Biochemist: The target is large ribosomal subunit protein uL23 from Trueperaceae: MNPHDILLRPVLSEKAVNIIGAGKYSFFVHPHANRSQVKTAVERVFNVDVTKINMQNVRSKEKRLGKYVGRTPKRKKAIVTLAEGQRIQQLEGLT

The starting nanobody, numbered sequentially along its chain, is: EVQLVESGGGLVQAGGSLRLSCVASGITISNRLLAWYRQPPGNERDWVATIVGDSTNYADSVKGRFTVSRDNAKNTLYLQMNSLEPEDTATYYCWDFLYNIWGQGTLVTVSS

This is the structural model for those sequences.
Amino acid sequence: MNPHDILLRPVLSEKAVNIIGAGKYSFFVHPHANRSQVKTAVERVFNVDVTKINMQNVRSKEKRLGKYVGRTPKRKKAIVTLAEGQRIQQLEGLT
Amino acid sequence: EVQLVESGGGLVQAGGSLRLSCVASGITISNRLLAWYRQPPGNERDWVATIVGDSTNYADSVKGRFTVSRDNAKNTLYLQMNSLEPEDTATYYCWDFLYNIWGQGTLVTVSS
């Protein structure tokens, strides 16, 4: 699976942005991606060294729009930690 | 080859308007995370606006004055800039998250 199939988009929540100062960056990734695939994808796309990865499944949730009820998409989230002194500057300015 | 090409920059008086374009090739822009950045003379590149799907987000300094949009048929990202101020003077760049690529930039100069 190539890197552009693994990484979907950055997680830009206030919580995710707050940990960027600690060298931690959050991404939504392909639901079937494993740690090794995510590590490789981030390193190749952003030319960085990843030292740690935490993976979590983001559960589909019920949502309401007036009388309509639906569900959010099932998602997988990865929090990657970069080697000391490395940053992804593009992701730091998005908020 | 994946490319982004910005255009539409120029000299404009304070209070004026410009629309910037970013034409993409080698990718389709629909449903992608794309962003506008700007680099004022002698300064670092600053985030301006992001579009992902139908959602938009803006830096506080441009909120209410700038609008990001896309035209999927023309594979083009736009930045409509209204009520321009001298502080908006910068080289403006578009950026694609998935490929981590930038355009060459287009210069906007706002005179007082």

Structural biologist: All structures and binding effects here are computed predictions, not measurements.

Biochemist: Is serine in place of the binder's Leu98, in CDR3, a favourable change?

Structural biologist: Yes, it is predicted to be favourable, and this becomes the parent sequence. Leucine rests against the target's His4 and hydrogen-bonds to it through its own backbone. Serine keeps that bond and adds one to the backbone of target Leu7, which the binder's Phe97 now also touches. Binder Val52 loosens its contact with target Arg9. A small hydroxyl side chain probably suits the exposed target backbone here.

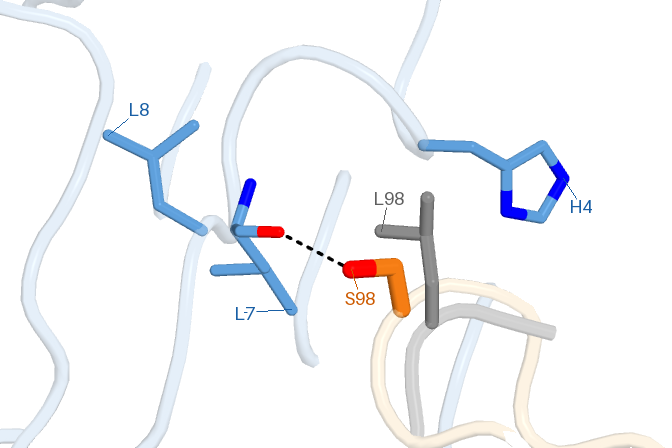
Serine in place of Leu98 near target His4, Leu7 and Leu8, with the old side chain gray, the new one orange and target residues blue. These views use one predicted model apiece and draw its polar contacts as dashes; the text goes by what most predictions agree on, which may be fewer bonds.

Biochemist: Is alanine in place of Leu33, in CDR1, an upgrade over the parent sequence?

Structural biologist: No, it is a predicted sideways move, so leucine stays. Leucine touches the target's Pro10 and Leu94, while alanine reaches only Pro10. The binder's Trp95 also loses Leu94, but its Val52 regains Arg9. The extra hydrophobic bulk seems to contribute little overall.

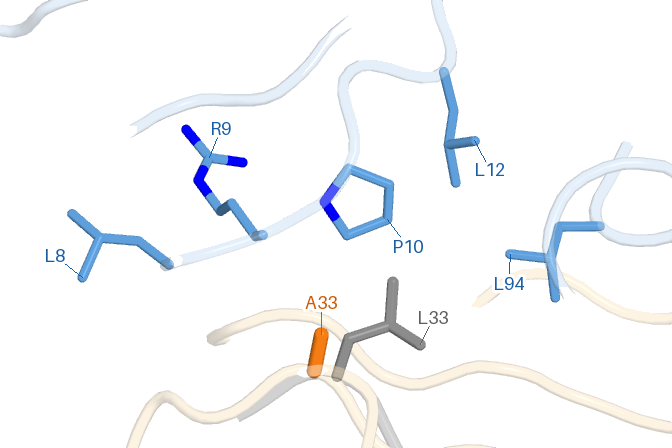
Alanine in place of Leu33, with target Leu8, Arg9, Pro10, Leu12 and Leu94.

Biochemist: Does aspartate in place of Asn100, in CDR3, make the binder stick better?

Structural biologist: No, predicted binding is far worse, and asparagine stays. It lies against the target's Val45 and Phe46 and hydrogen-bonds to Gln90 and the Val45 backbone. The aspartate variant cannot be placed reliably on the target. Aspartate has a similar shape, but its charged side chain cannot donate a hydrogen bond, which a backbone carbonyl would need.

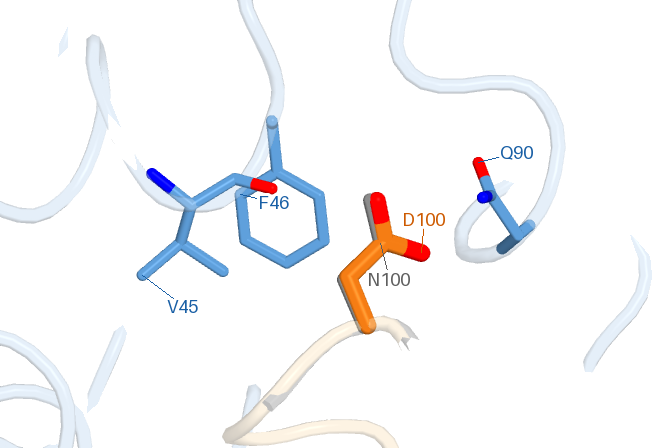
Aspartate in place of Asn100, laid onto the parent sequence's pose, with target Val45, Phe46 and Gln90.

Biochemist: What's the outcome of glycine in place of Asn100?

Structural biologist: A large predicted reduction, so it is dropped. Again, no trustworthy binding arrangement emerges. Glycine has no side chain to cover target Val45 and Phe46 or reach Gln90, and it may also loosen the loop.

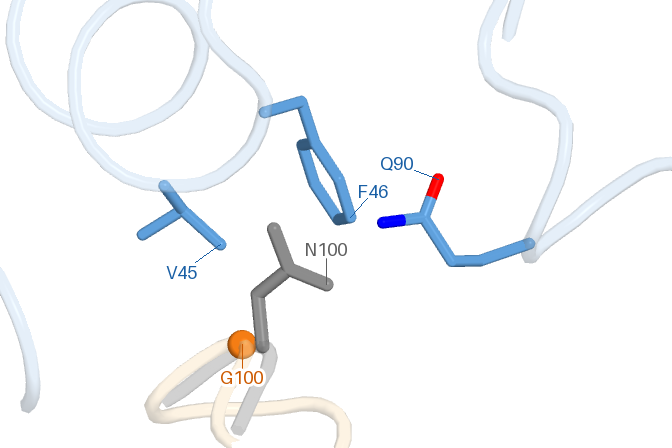
Glycine in place of Asn100, with target Val45, Phe46 and Gln90.

Biochemist: What does glutamine in place of Tyr99, in CDR3, do to binding?

Structural biologist: It greatly weakens predicted binding, and we keep tyrosine. The tyrosine leans on the target's His4, whereas the position of the glutamine variant is uncertain. That contact alone doesn't explain so large an effect.

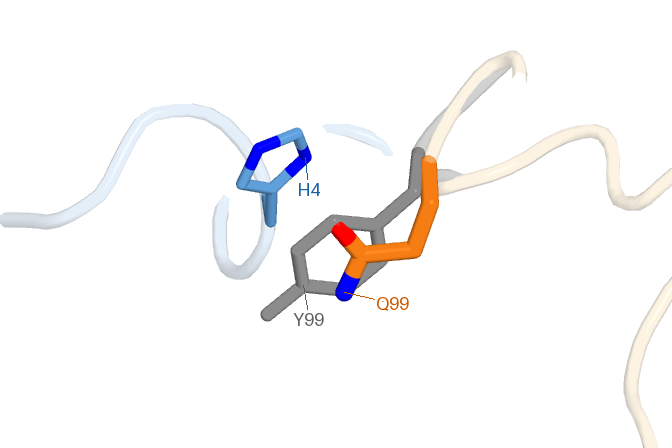
Glutamine in place of Tyr99, with target His4.

Biochemist: Is glutamine in place of Asn100 favourable?

Structural biologist: No, it is predicted to be strongly unfavourable and is discarded. This variant also lacks a dependable modelled position. Glutamine keeps the amide but extends it by a methylene. Together with aspartate and glycine, that suggests the site at target Val45, Phe46 and Gln90 needs both asparagine's chemistry and its length.

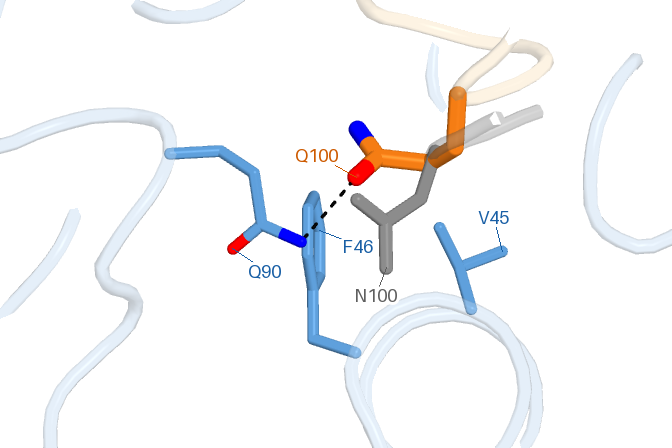
Glutamine in place of Asn100, with target Val45, Phe46 and Gln90.

Biochemist: Is glycine in place of Tyr99 an upgrade?

Structural biologist: No, it is a predicted downgrade, so the parent sequence stands. Where tyrosine sits against target His4, glycine only grazes His4 and Val45. The binder's Ser98 loses its backbone bond to His4, and its Trp95 and Trp102 lose target Leu94 and Gln90, respectively. In this sequence, the mutation may unsettle the surrounding interface.

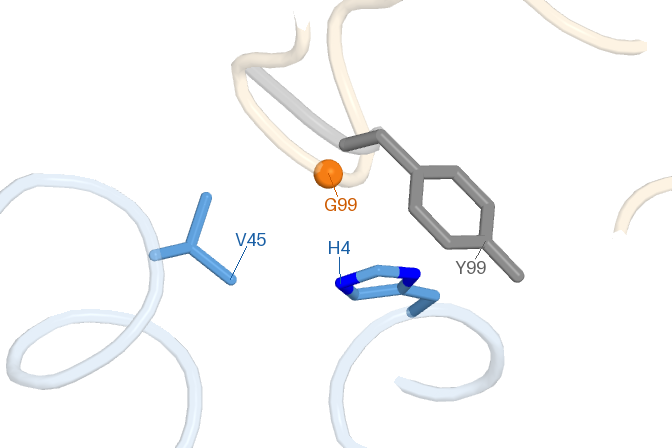
Glycine in place of Tyr99, with target His4 and Val45.

Biochemist: Does aspartate in place of Val52, in CDR2, make the binder stick better?

Structural biologist: Yes, it improves predicted binding and joins Ser98 in the parent sequence. Valine only brushes the target's Arg9, while aspartate sits against it and forms a salt bridge. Pairing that positive side chain with a carboxylate is the likely source of the gain.

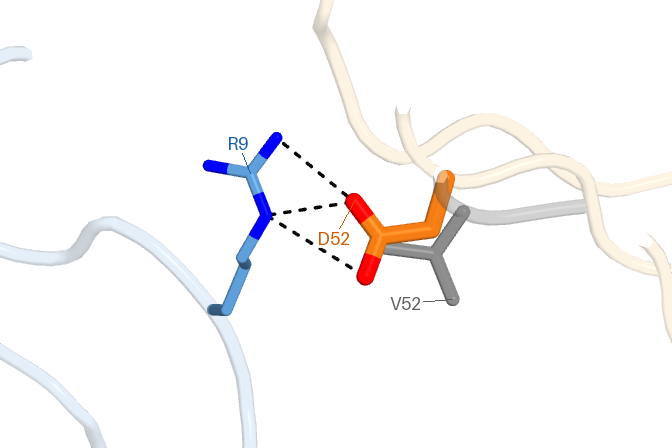
Aspartate in place of Val52, with target Arg9.

Biochemist: What's the outcome of alanine in place of Asp54, also in CDR2?

Structural biologist: No meaningful predicted shift, so aspartate stays. Neither residue makes lasting contact with the target. Unlike the binder's Asp52, this carboxylate has no partner across the interface, which probably makes it dispensable.

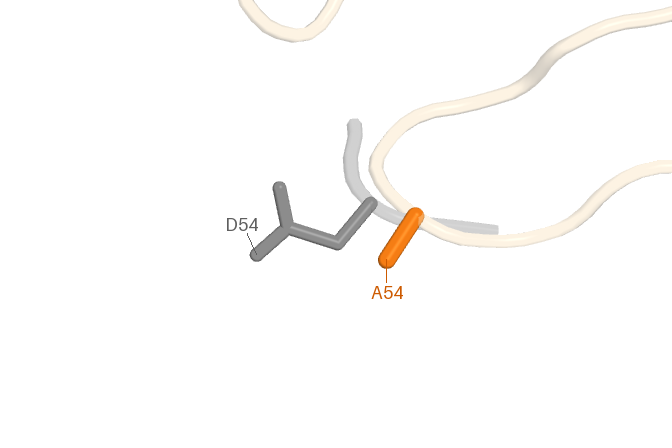
Alanine in place of Asp54, with no target residue close enough to draw.

Biochemist: With Asp52 now present, what does glycine in place of Tyr99 do?

Structural biologist: Nothing notable; predicted binding holds steady, and glycine is not adopted. It again makes only glancing contact with target His4 and Val45, and binder Ser98 again loses its bond to His4. This time, though, the binder's Trp95 and Trp102 lose nothing. The salt bridge may steady the complex enough to tolerate the mutation.

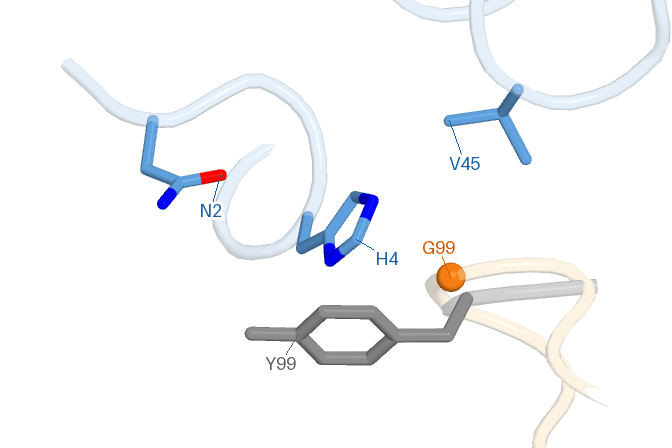
Glycine in place of Tyr99, with target Asn2, His4 and Val45.

Biochemist: Is leucine in place of Tyr58, in CDR2, favourable?

Structural biologist: It is predicted to be neutral, and tyrosine remains. Neither side chain consistently reaches the target, so exchanging an aromatic ring for an aliphatic group presumably leaves the interface alone.

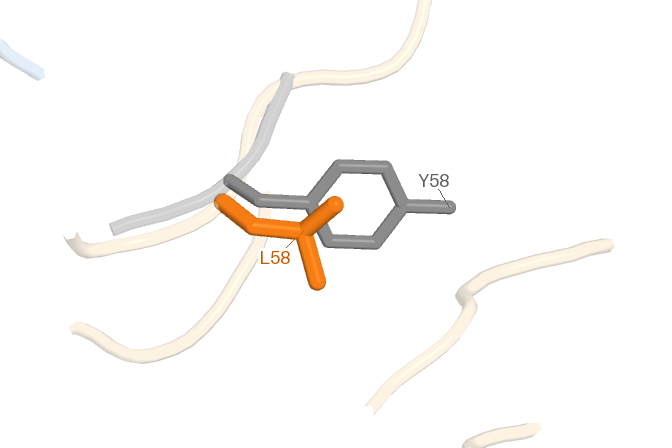
Leucine in place of Tyr58, with no target residue near enough to show.

Biochemist: Is aspartate in place of Ser98 an upgrade?

Structural biologist: No, the predictions make it a downgrade, and serine stays. Aspartate retains the backbone bond to target His4 but loses serine's bond to the Leu7 backbone, and binder Phe97 slips off target Leu8. New contacts from binder Leu33 to Arg9 and binder Tyr37 to Gln90 don't compensate. A carboxylate probably cannot replace a hydroxyl as a donor to the target backbone.

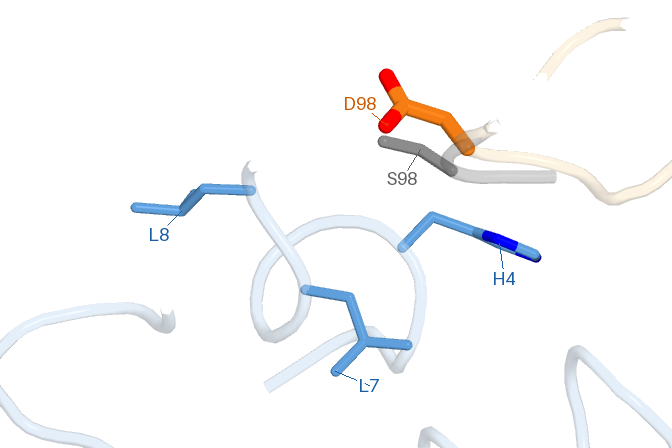
Aspartate in place of Ser98, with target His4, Leu7 and Leu8.

Biochemist: Does serine in place of Tyr99 make the binder stick better?

Structural biologist: Yes, modelled binding improves, and Ser99 joins Ser98 and Asp52 in the parent sequence. Serine touches the target's His4, as tyrosine does. The neighbouring Ser98 gives up its backbone bond to His4 and now bonds to the backbones of target Leu7 and Leu8. The ring is evidently unnecessary, but the contacts don't fully explain why serine helps when glutamine and glycine do not.

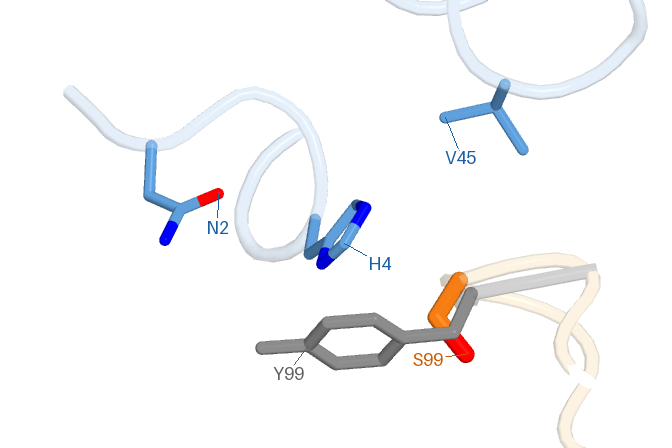
Serine in place of Tyr99, with target Asn2, His4 and Val45.

Biochemist: What's the outcome of threonine in place of Ser98?

Structural biologist: A large reduction in predicted binding, so we retain serine. Threonine loses the bonds to the target's Leu7 and Leu8 backbone. It instead lies against His4 and bonds to it through its own backbone, while binder Ser99 loses His4. A hydroxyl alone seems insufficient; the added methyl may prevent it from taking serine's position.

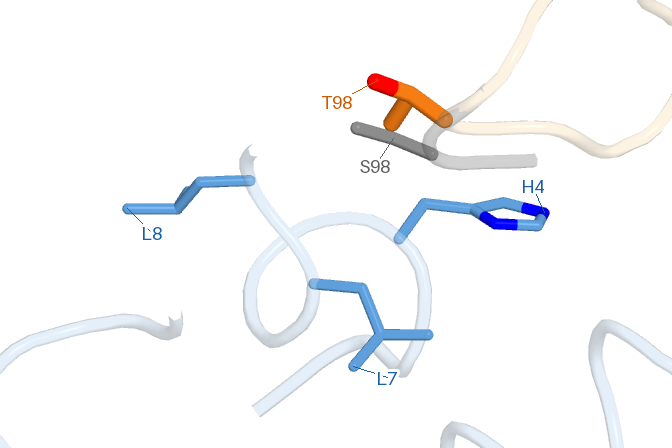
Threonine in place of Ser98, with target His4, Leu7 and Leu8.

Biochemist: What does aspartate in place of Asn31, in CDR1, do to binding?

Structural biologist: Nothing notable is predicted, and asparagine stays. Asparagine just skims the target's Arg9, and aspartate hydrogen-bonds to it through the binder's backbone. No salt bridge appears, which may be why this extra negative charge doesn't repeat the benefit of Asp52.

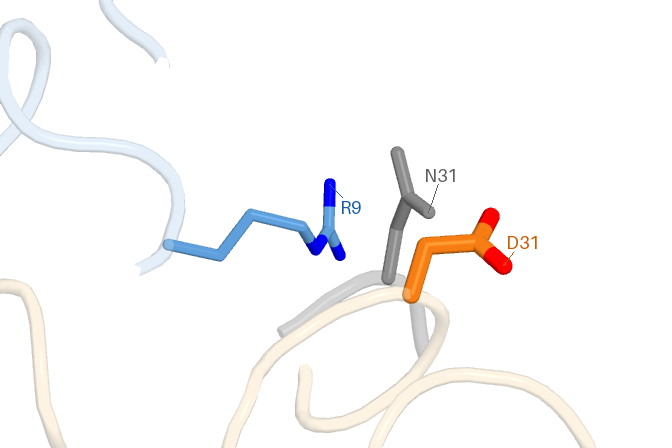
Aspartate in place of Asn31, with target Arg9.

Biochemist: Is leucine in place of Arg32, also in CDR1, favourable?

Structural biologist: No, it is strongly unfavourable in the predictions, so arginine is kept. Arginine only grazes the target's His4, and leucine has no persistent target contact. However, binder Ser98 loses its bond to the target's Leu7 backbone. Arg32 may help hold CDR3 in shape, since its direct contact seems too slight to explain the loss.

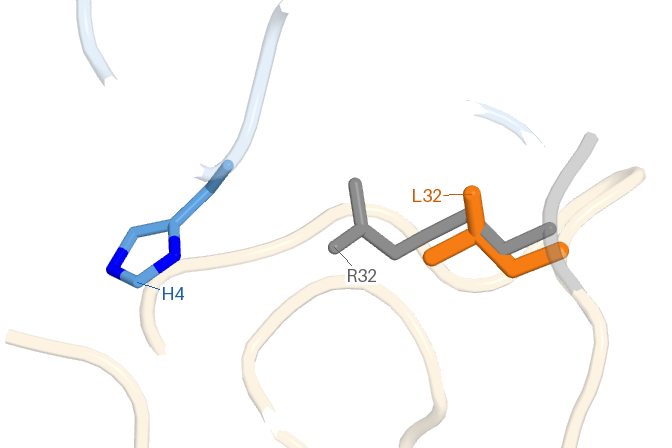
Leucine in place of Arg32, with target His4.

Biochemist: Is restoring leucine in place of Ser98 an upgrade?

Structural biologist: No, it is a large predicted downgrade, and serine remains. Leucine touches target Leu8 and restores the backbone bond to His4, but serine's bonds to the Leu7 and Leu8 backbone disappear. Binder Phe97 also loses both of those leucines. This supports the idea that a small hydrogen-bond donor here helps seat its aromatic neighbour.

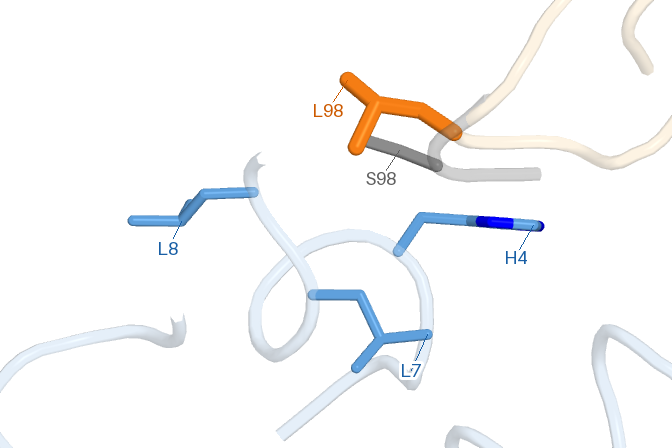
Leucine in place of Ser98, with target His4, Leu7 and Leu8.

Biochemist: Which design comes out best overall?

Structural biologist: The one with aspartate in place of Val52 and serines in place of Leu98 and Tyr99. It is predicted to bind far better than the starting nanobody, with a confidently modelled interface.

Its sequence is: EVQLVESGGGLVQAGGSLRLSCVASGITISNRLLAWYRQPPGNERDWVATIDGDSTNYADSVKGRFTVSRDNAKNTLYLQMNSLEPEDTATYYCWDFSSNIWGQGTLVTVSS

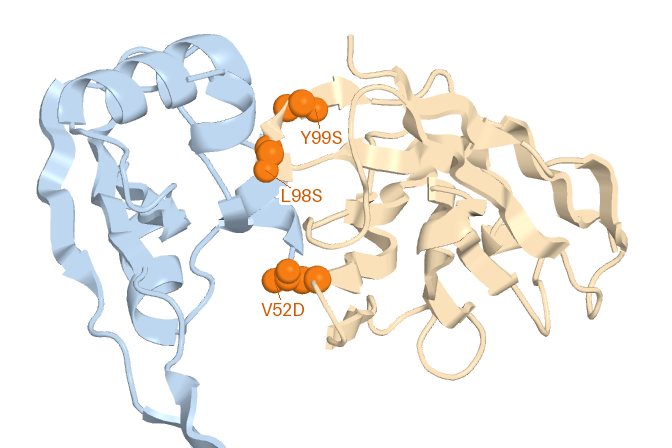
The whole final complex, with the target pale blue, the binder pale orange and side chains that differ from the start as orange spheres.

Biochemist: What does this target want from a binder?

Structural biologist: The predictions favour a hydrophobic centre with precisely fitted polar groups around it. The binder's Phe97 forms that centre, contacting target Leu7 through Pro10, Phe27, Phe46 and Leu91. Binder Trp47 covers target Gly93, Leu94 and Thr95, while binder Tyr37, Trp95 and Trp102 gather around target Gln90. None of these aromatics is mutated here, so their importance is inferred from contacts alone.

Among the binder positions tested, the predictions favour aspartate at 52 to pair with target Arg9, serine at 98 to bond to the target's Leu7 and Leu8 backbone, and serine at 99 beside target His4. They also favour keeping Asn100 against target Val45, Phe46 and Gln90, and keeping Arg32, possibly as loop support.

They argue against aspartate, threonine or leucine at 98, aspartate, glycine or glutamine at 100, glutamine at 99 and leucine at 32. Glycine at 99 is neutral at best. The mutations tried at 31, 33, 54 and 58 make little predicted difference, so the most useful attention goes to the salt bridge and the exact fit of CDR3.